# Minibinder variants against a PEP-utilising enzyme C-terminal domain-containing protein

The surface covered by this 68-residue minibinder combined exposed β-strand edges with neighbouring helices. It belonged to the target, a PEP-utilising enzyme C-terminal domain-containing protein, of which the sequence below may represent one domain.

Target sequence: MRTVWEAEHFARLLEEEGLHRDRDFKVWAMAEVPSIAFMVEEFSQYFDGFSIGSNDLTQLVLGVDRDNDFLVRINPKYFDEREAPVLKAIYEIIKRAHKMGRTVSICGQGPSVYPQLVEFLVRAGIDSISVNPDAVLQTRVLVASAELKLLRERIDAIYHALYKQDEASEFHDILKKVFGGVRY

Starting binder: RRVLVHLNNAARFVFDPDDAGKPSLRPDPNSDAVLDDDDADDPNTELILILGFDGPRPSAYAYVLPRR

In the starting design, the first running best, binder strand 1 paired with the target backbone at Asp127, Ile129 and Val131. Binder strand 4 did the same at target Asp24, Lys26, Trp28 and Met30. All structures and binding effects were computed, not measured.

## 1. p.Leu51His

Predicted affinity was lower with p.Leu51His in binder strand 4. Leucine had rested against target Phe10 and Val27 while its backbone paired with Trp28 and Met30. The variant could not be placed reliably, suggesting that a polar ring suited this hydrophobic patch poorly.

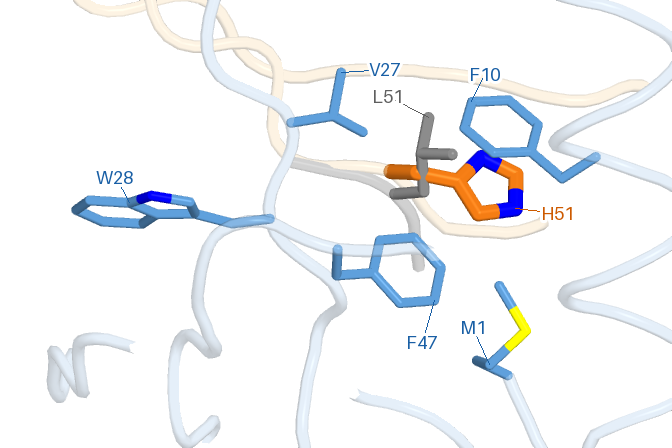
Binder p.Leu51His near target Phe10, Val27 and Trp28, with the old side chain gray, the new one orange and target residues blue. Here and below, any dashes link polar atoms that lie close in one sampled model; a bond that most other predictions lack is treated as absent in the text.

## 2. p.Val5Gln

The strand 1 mutation p.Val5Gln was expected to hurt. Valine had lain against Thr139, Arg140 and Val143 on a target helix, whereas glutamine left the binding mode uncertain. A longer, polar side chain probably could not reproduce that compact packing.

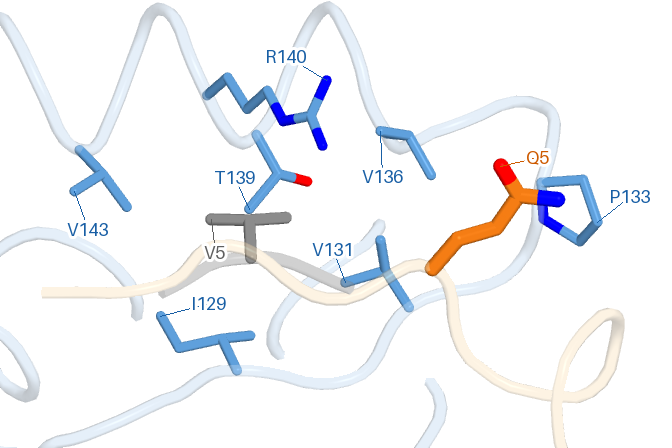
Binder p.Val5Gln with target Thr139, Arg140 and Val143.

## 3. p.Leu51Lys

The p.Leu51Lys variant was a poorer predicted binder than the running best. No dependable pose emerged, plausibly because burying a charge where leucine had met target Phe10 and Val27 would be costly.

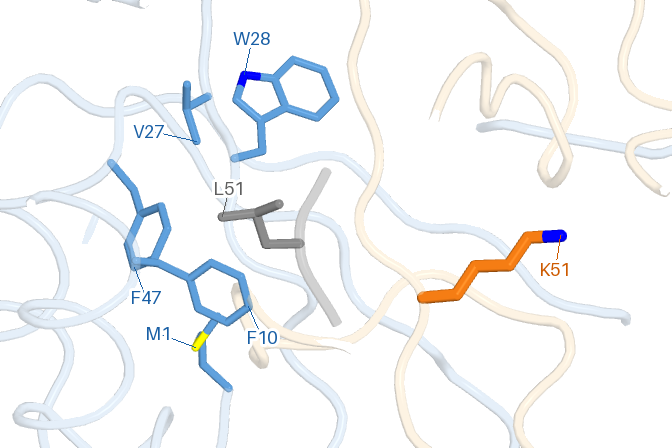
Binder p.Leu51Lys with target Phe10, Val27 and Phe47.

## 4. p.His6Tyr

In strand 1, p.His6Tyr was predicted to be harmful. Histidine had touched target Ser130 and formed backbone hydrogen bonds with Ile129 and Val131. The larger ring may have crowded this pairing, although the variant's placement was too uncertain to tell.

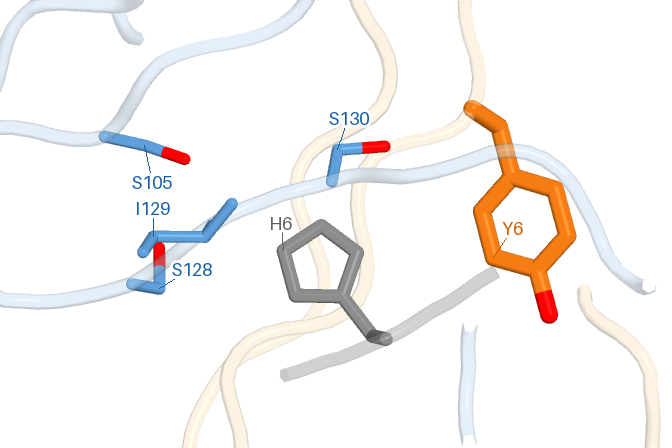
Binder p.His6Tyr with target Ser105, Ile129 and Ser130.

## 5. p.Leu49Gln

Introducing p.Leu49Gln into strand 4 lowered predicted affinity. Leucine had covered target Phe25 while pairing with the backbone of Lys26 and Trp28. Glutamine yielded no convincing complex, perhaps because its amide was a poor partner for the aromatic ring. The starting design remained the running best.

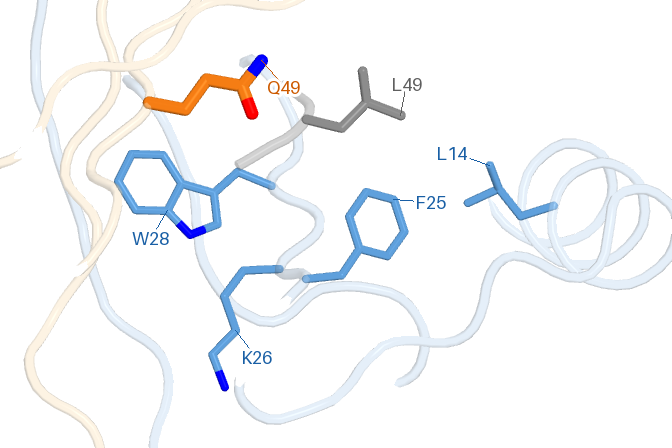
Binder p.Leu49Gln with target Phe25, Lys26 and Trp28.

## 6. p.Ser24Arg and p.Tyr63Arg

Together, p.Ser24Arg and p.Tyr63Arg gave much higher predicted affinity. In strand 3, Ser24 had lacked a steady partner, but Arg24 formed a salt bridge with Glu17 on a target helix. Nearby, binder Leu25 gained a backbone hydrogen bond to that glutamate, and binder Lys22 met target Glu16. Position 63, in strand 5, only grazed target Ser130 before and after.

Charge complementarity with the acidic helix was a plausible explanation, but neither mutation was tested alone. Both were carried forward in the new running best.

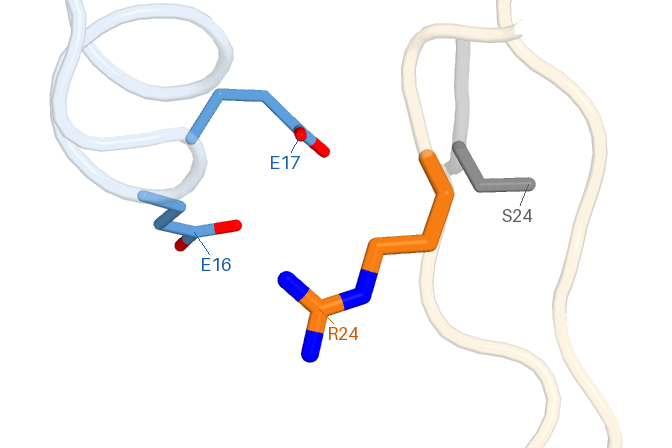
Binder p.Ser24Arg with target Glu16 and Glu17.

## 7. p.Phe15Asn

With p.Phe15Asn in strand 2, the design became a far poorer predicted binder. Phenylalanine had contacted target Phe10 and Leu13 in the running best, and the variant had no well-defined pose. A small amide probably could not cover this hydrophobic helix face.

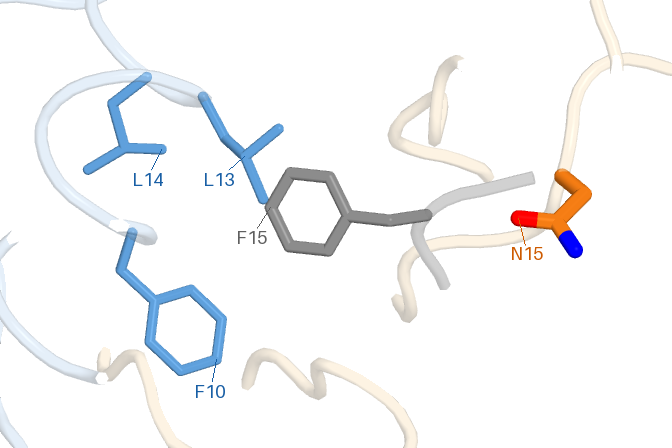
Binder p.Phe15Asn with target Phe10, Leu13 and Leu14.

## 8. p.Leu25Tyr and p.Leu51Phe

The combination of p.Leu25Tyr and p.Leu51Phe was expected to hurt greatly. Binder residue 25 exchanged its packing and backbone hydrogen bond with target Glu17 for contact with Leu13. Binder Phe51 kept the strand pairing and still met target Phe10 and Val27, but no longer Leu14.

Binder Phe15 and Lys22 also lost their contacts with that helix. The added rings may have disturbed the fit along it, though their separate effects were unknown.

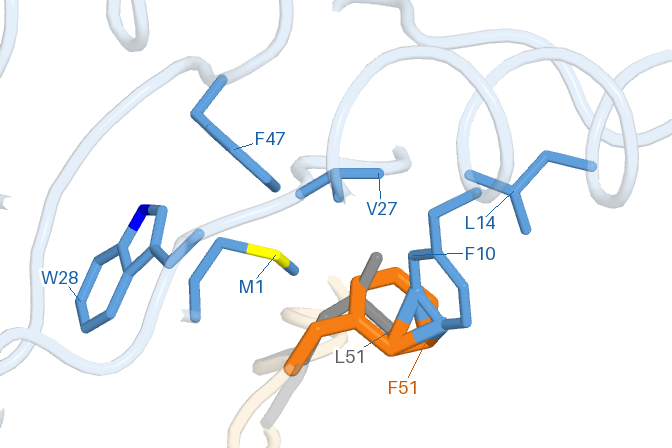
Binder p.Leu51Phe with target Phe10, Leu14 and Val27.

## 9. p.Phe53Trp

Predicted affinity was lower after p.Phe53Trp in strand 4. Tryptophan retained target Glu6 and Phe10 but touched Arg2 in place of Met1. Elsewhere, binder Arg63 gained a hydrogen bond to target Ser130, and binder Val3 lost target Val122. These exchanges did not clearly explain the result.

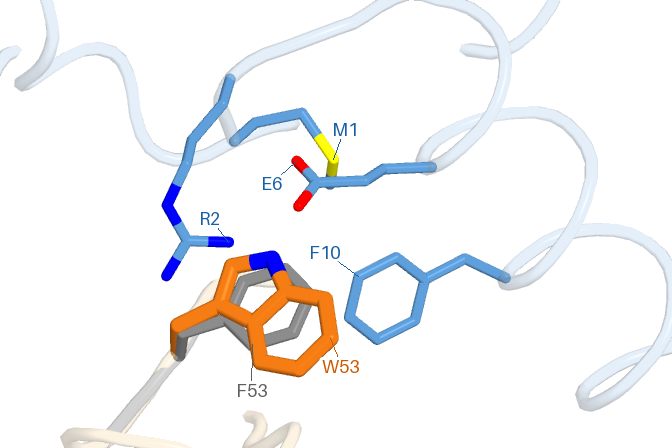
Binder p.Phe53Trp with target Met1, Arg2, Glu6 and Phe10.

## 10. p.Leu51Asn

The mutation p.Leu51Asn was predicted to be very harmful. Leucine had sat among target Phe10, Leu14 and Val27, while asparagine gave no trustworthy placement. As with histidine and lysine, polarity within this hydrophobic cluster was the likely problem.

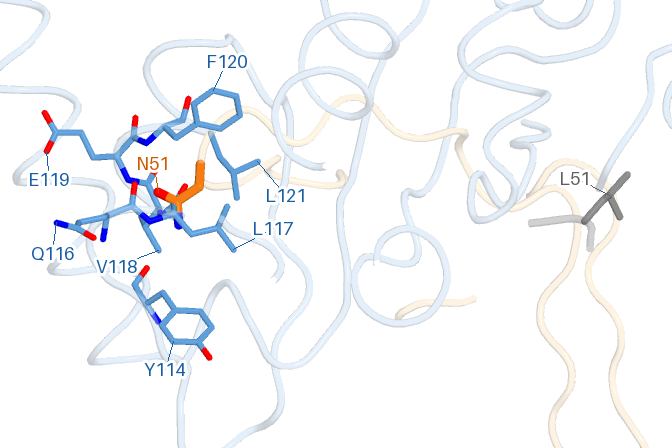
Binder p.Leu51Asn, drawn with target residues including Tyr114, Leu117 and Phe120.

## 11. p.Phe15Ile and p.Leu51Tyr

Combining p.Phe15Ile with p.Leu51Tyr produced a poorer predicted binder. Ile15 preserved the contacts with target Phe10 and Leu13. Binder Tyr51 kept its backbone pairing and target Phe10, but left Leu14 and Val27, instead touching Met1 and hydrogen-bonding to Glu6. Binder Phe53 also lost target Phe10. Tyrosine may have fitted the leucine site badly, but a cost from Ile15 could not be excluded.

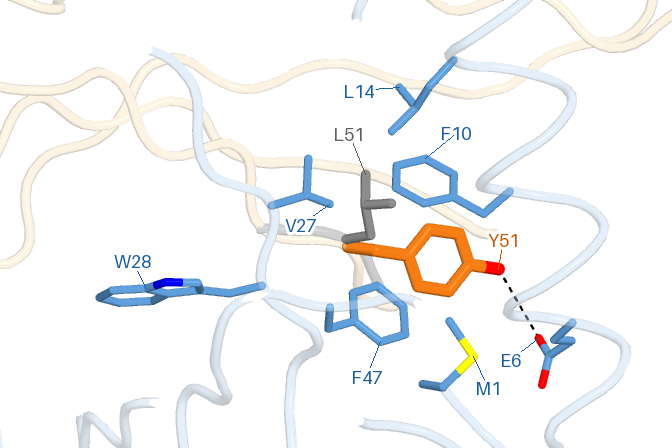
Binder p.Leu51Tyr with target Met1, Glu6, Phe10 and Val27.

## 12. p.Leu7Asp

The strand 1 mutation p.Leu7Asp was expected to help and joined the running best. Leucine had touched target Pro133 and Val136. Aspartate kept Pro133 and added a backbone hydrogen bond to Ser130. Binder Val5 now reached target Val136, and binder Asn8 switched a hydrogen bond from target Ser130 to Asn132. A smaller, polar residue may have let this segment settle more closely.

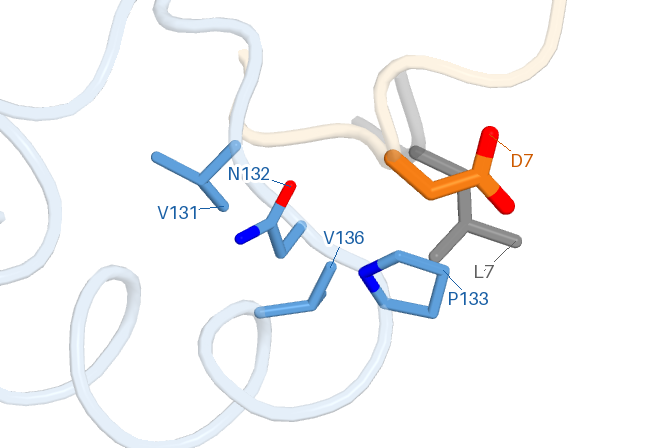
Binder p.Leu7Asp with target Asn132, Pro133 and Val136.

## 13. p.Val5Tyr

The p.Val5Tyr variant had lower predicted affinity. Valine had faced target Val136, Thr139, Arg140 and Val143. Tyrosine instead hydrogen-bonded to Ser105, lay against Ile129 and Ser130, and paired with the backbone of Ile129 and Val131. That pairing had belonged to binder His6, suggesting that the strand slipped out of register to accommodate the ring.

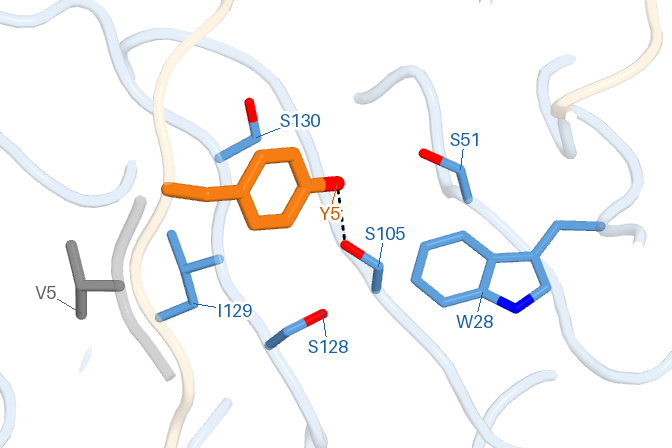
Binder p.Val5Tyr with target Ser105, Ile129 and Ser130.

## 14. p.Asn8His and p.Leu49Trp

Predicted affinity was much lower with p.Asn8His and p.Leu49Trp. In the loop after strand 1, His8 kept the backbone pairing with target Val131 and touched Ser130 and Asn132, but lost the hydrogen bond to Asn132. Binder Trp49 retained leucine's contacts, yet binder Glu46 lost target Asp24 and Lys26, and binder Leu47 no longer paired with Asp24. Extra bulk may have lifted the beginning of strand 4, although neither mutation was isolated.

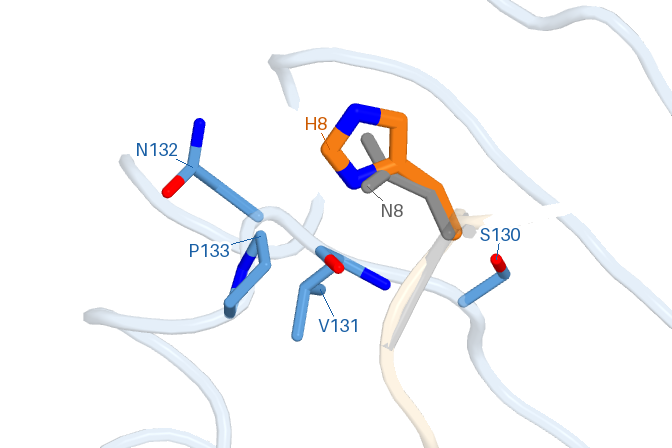
Binder p.Asn8His with target Ser130, Val131 and Asn132.

## 15. p.Asp7Ser

The mutation p.Asp7Ser was predicted to be harmless but brought no gain, so the running best kept Asp7. Serine still touched target Pro133, without the backbone hydrogen bond to Ser130. Neither that bond nor the negative charge therefore seemed essential.

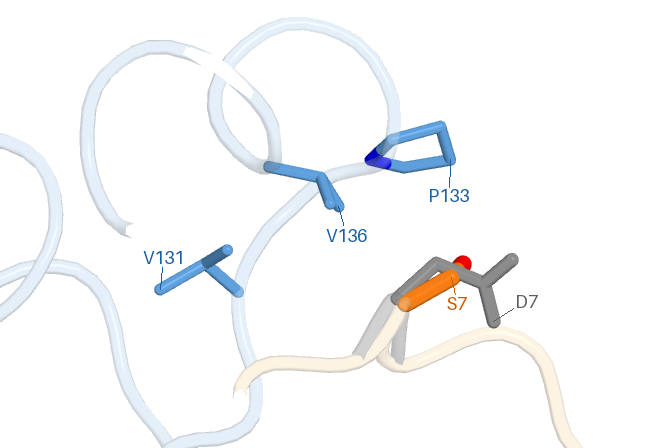
Binder p.Asp7Ser with target Val131, Pro133 and Val136.

## 16. p.Ser59Val

In strand 5, p.Ser59Val gave a better predicted binder and was carried forward. Both serine and valine only brushed target Phe10, so direct contact did not explain the gain. However, binder Leu51 picked up target Phe47, and binder Tyr61 regained Met30. Valine favors β-strands and may have steadied the sheet carrying these residues.

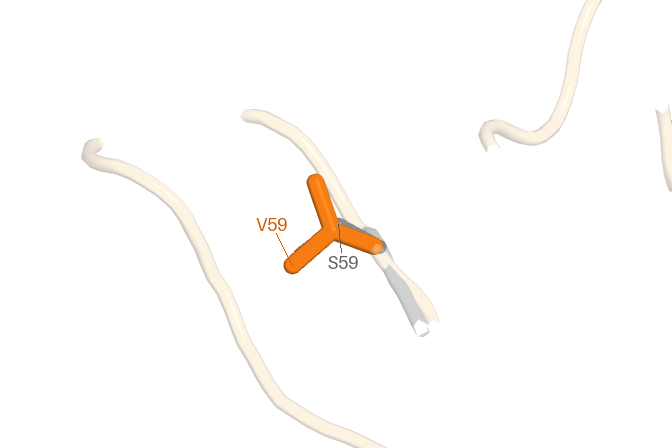
Binder p.Ser59Val, with no target residue near enough to be drawn.

## 17. p.Leu51Val

Predicted affinity was essentially unchanged by p.Leu51Val, and Leu51 was retained. Valine lost target Leu14 but kept Phe10, Val27, Phe47 and the backbone pairing, while binder Pro58 gained target Leu13. The site apparently tolerated a smaller side chain that remained aliphatic.

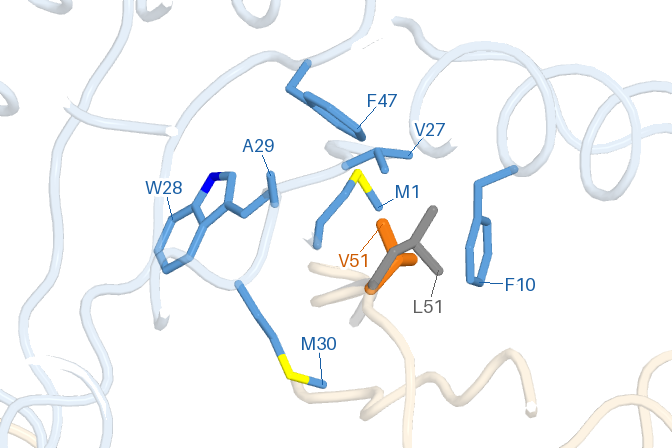
Binder p.Leu51Val with target Phe10, Val27 and Phe47.

## The overall best design

Variant 16 was the overall best and a far better predicted binder than the start. It carried p.Leu7Asp, p.Ser24Arg, p.Ser59Val and p.Tyr63Arg.

Final binder: RRVLVHDNNAARFVFDPDDAGKPRLRPDPNSDAVLDDDDADDPNTELILILGFDGPRPVAYARVLPRR

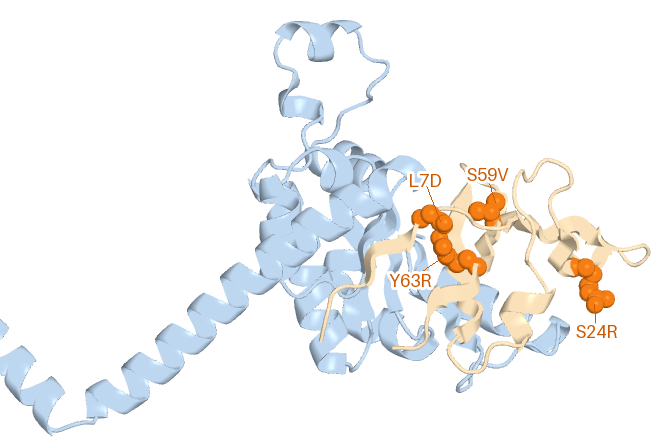
The whole final complex, with the target pale blue, the binder pale orange and side chains differing from the start as orange spheres.

## What this target wants from a binder

The predictions favored backbone pairing through binder strands 1 and 4, supported by well-fitted hydrophobic side chains. These were a compact valine at 5, leucine at 49, leucine or valine at 51, and phenylalanines at 15 and 53 around target Phe10. They also favored a small polar residue at binder position 7, valine at 59, and the jointly introduced arginines at 24 and 63, with Arg24 facing target Glu17.

The predictions disfavored polar replacements at binder positions 5, 15, 49 and 51, and larger aromatic side chains at 5, 6 and 53. New rings at 8, 25, 49 and 51 also appeared in poorer predicted binders, although, apart from His51, only alongside another mutation.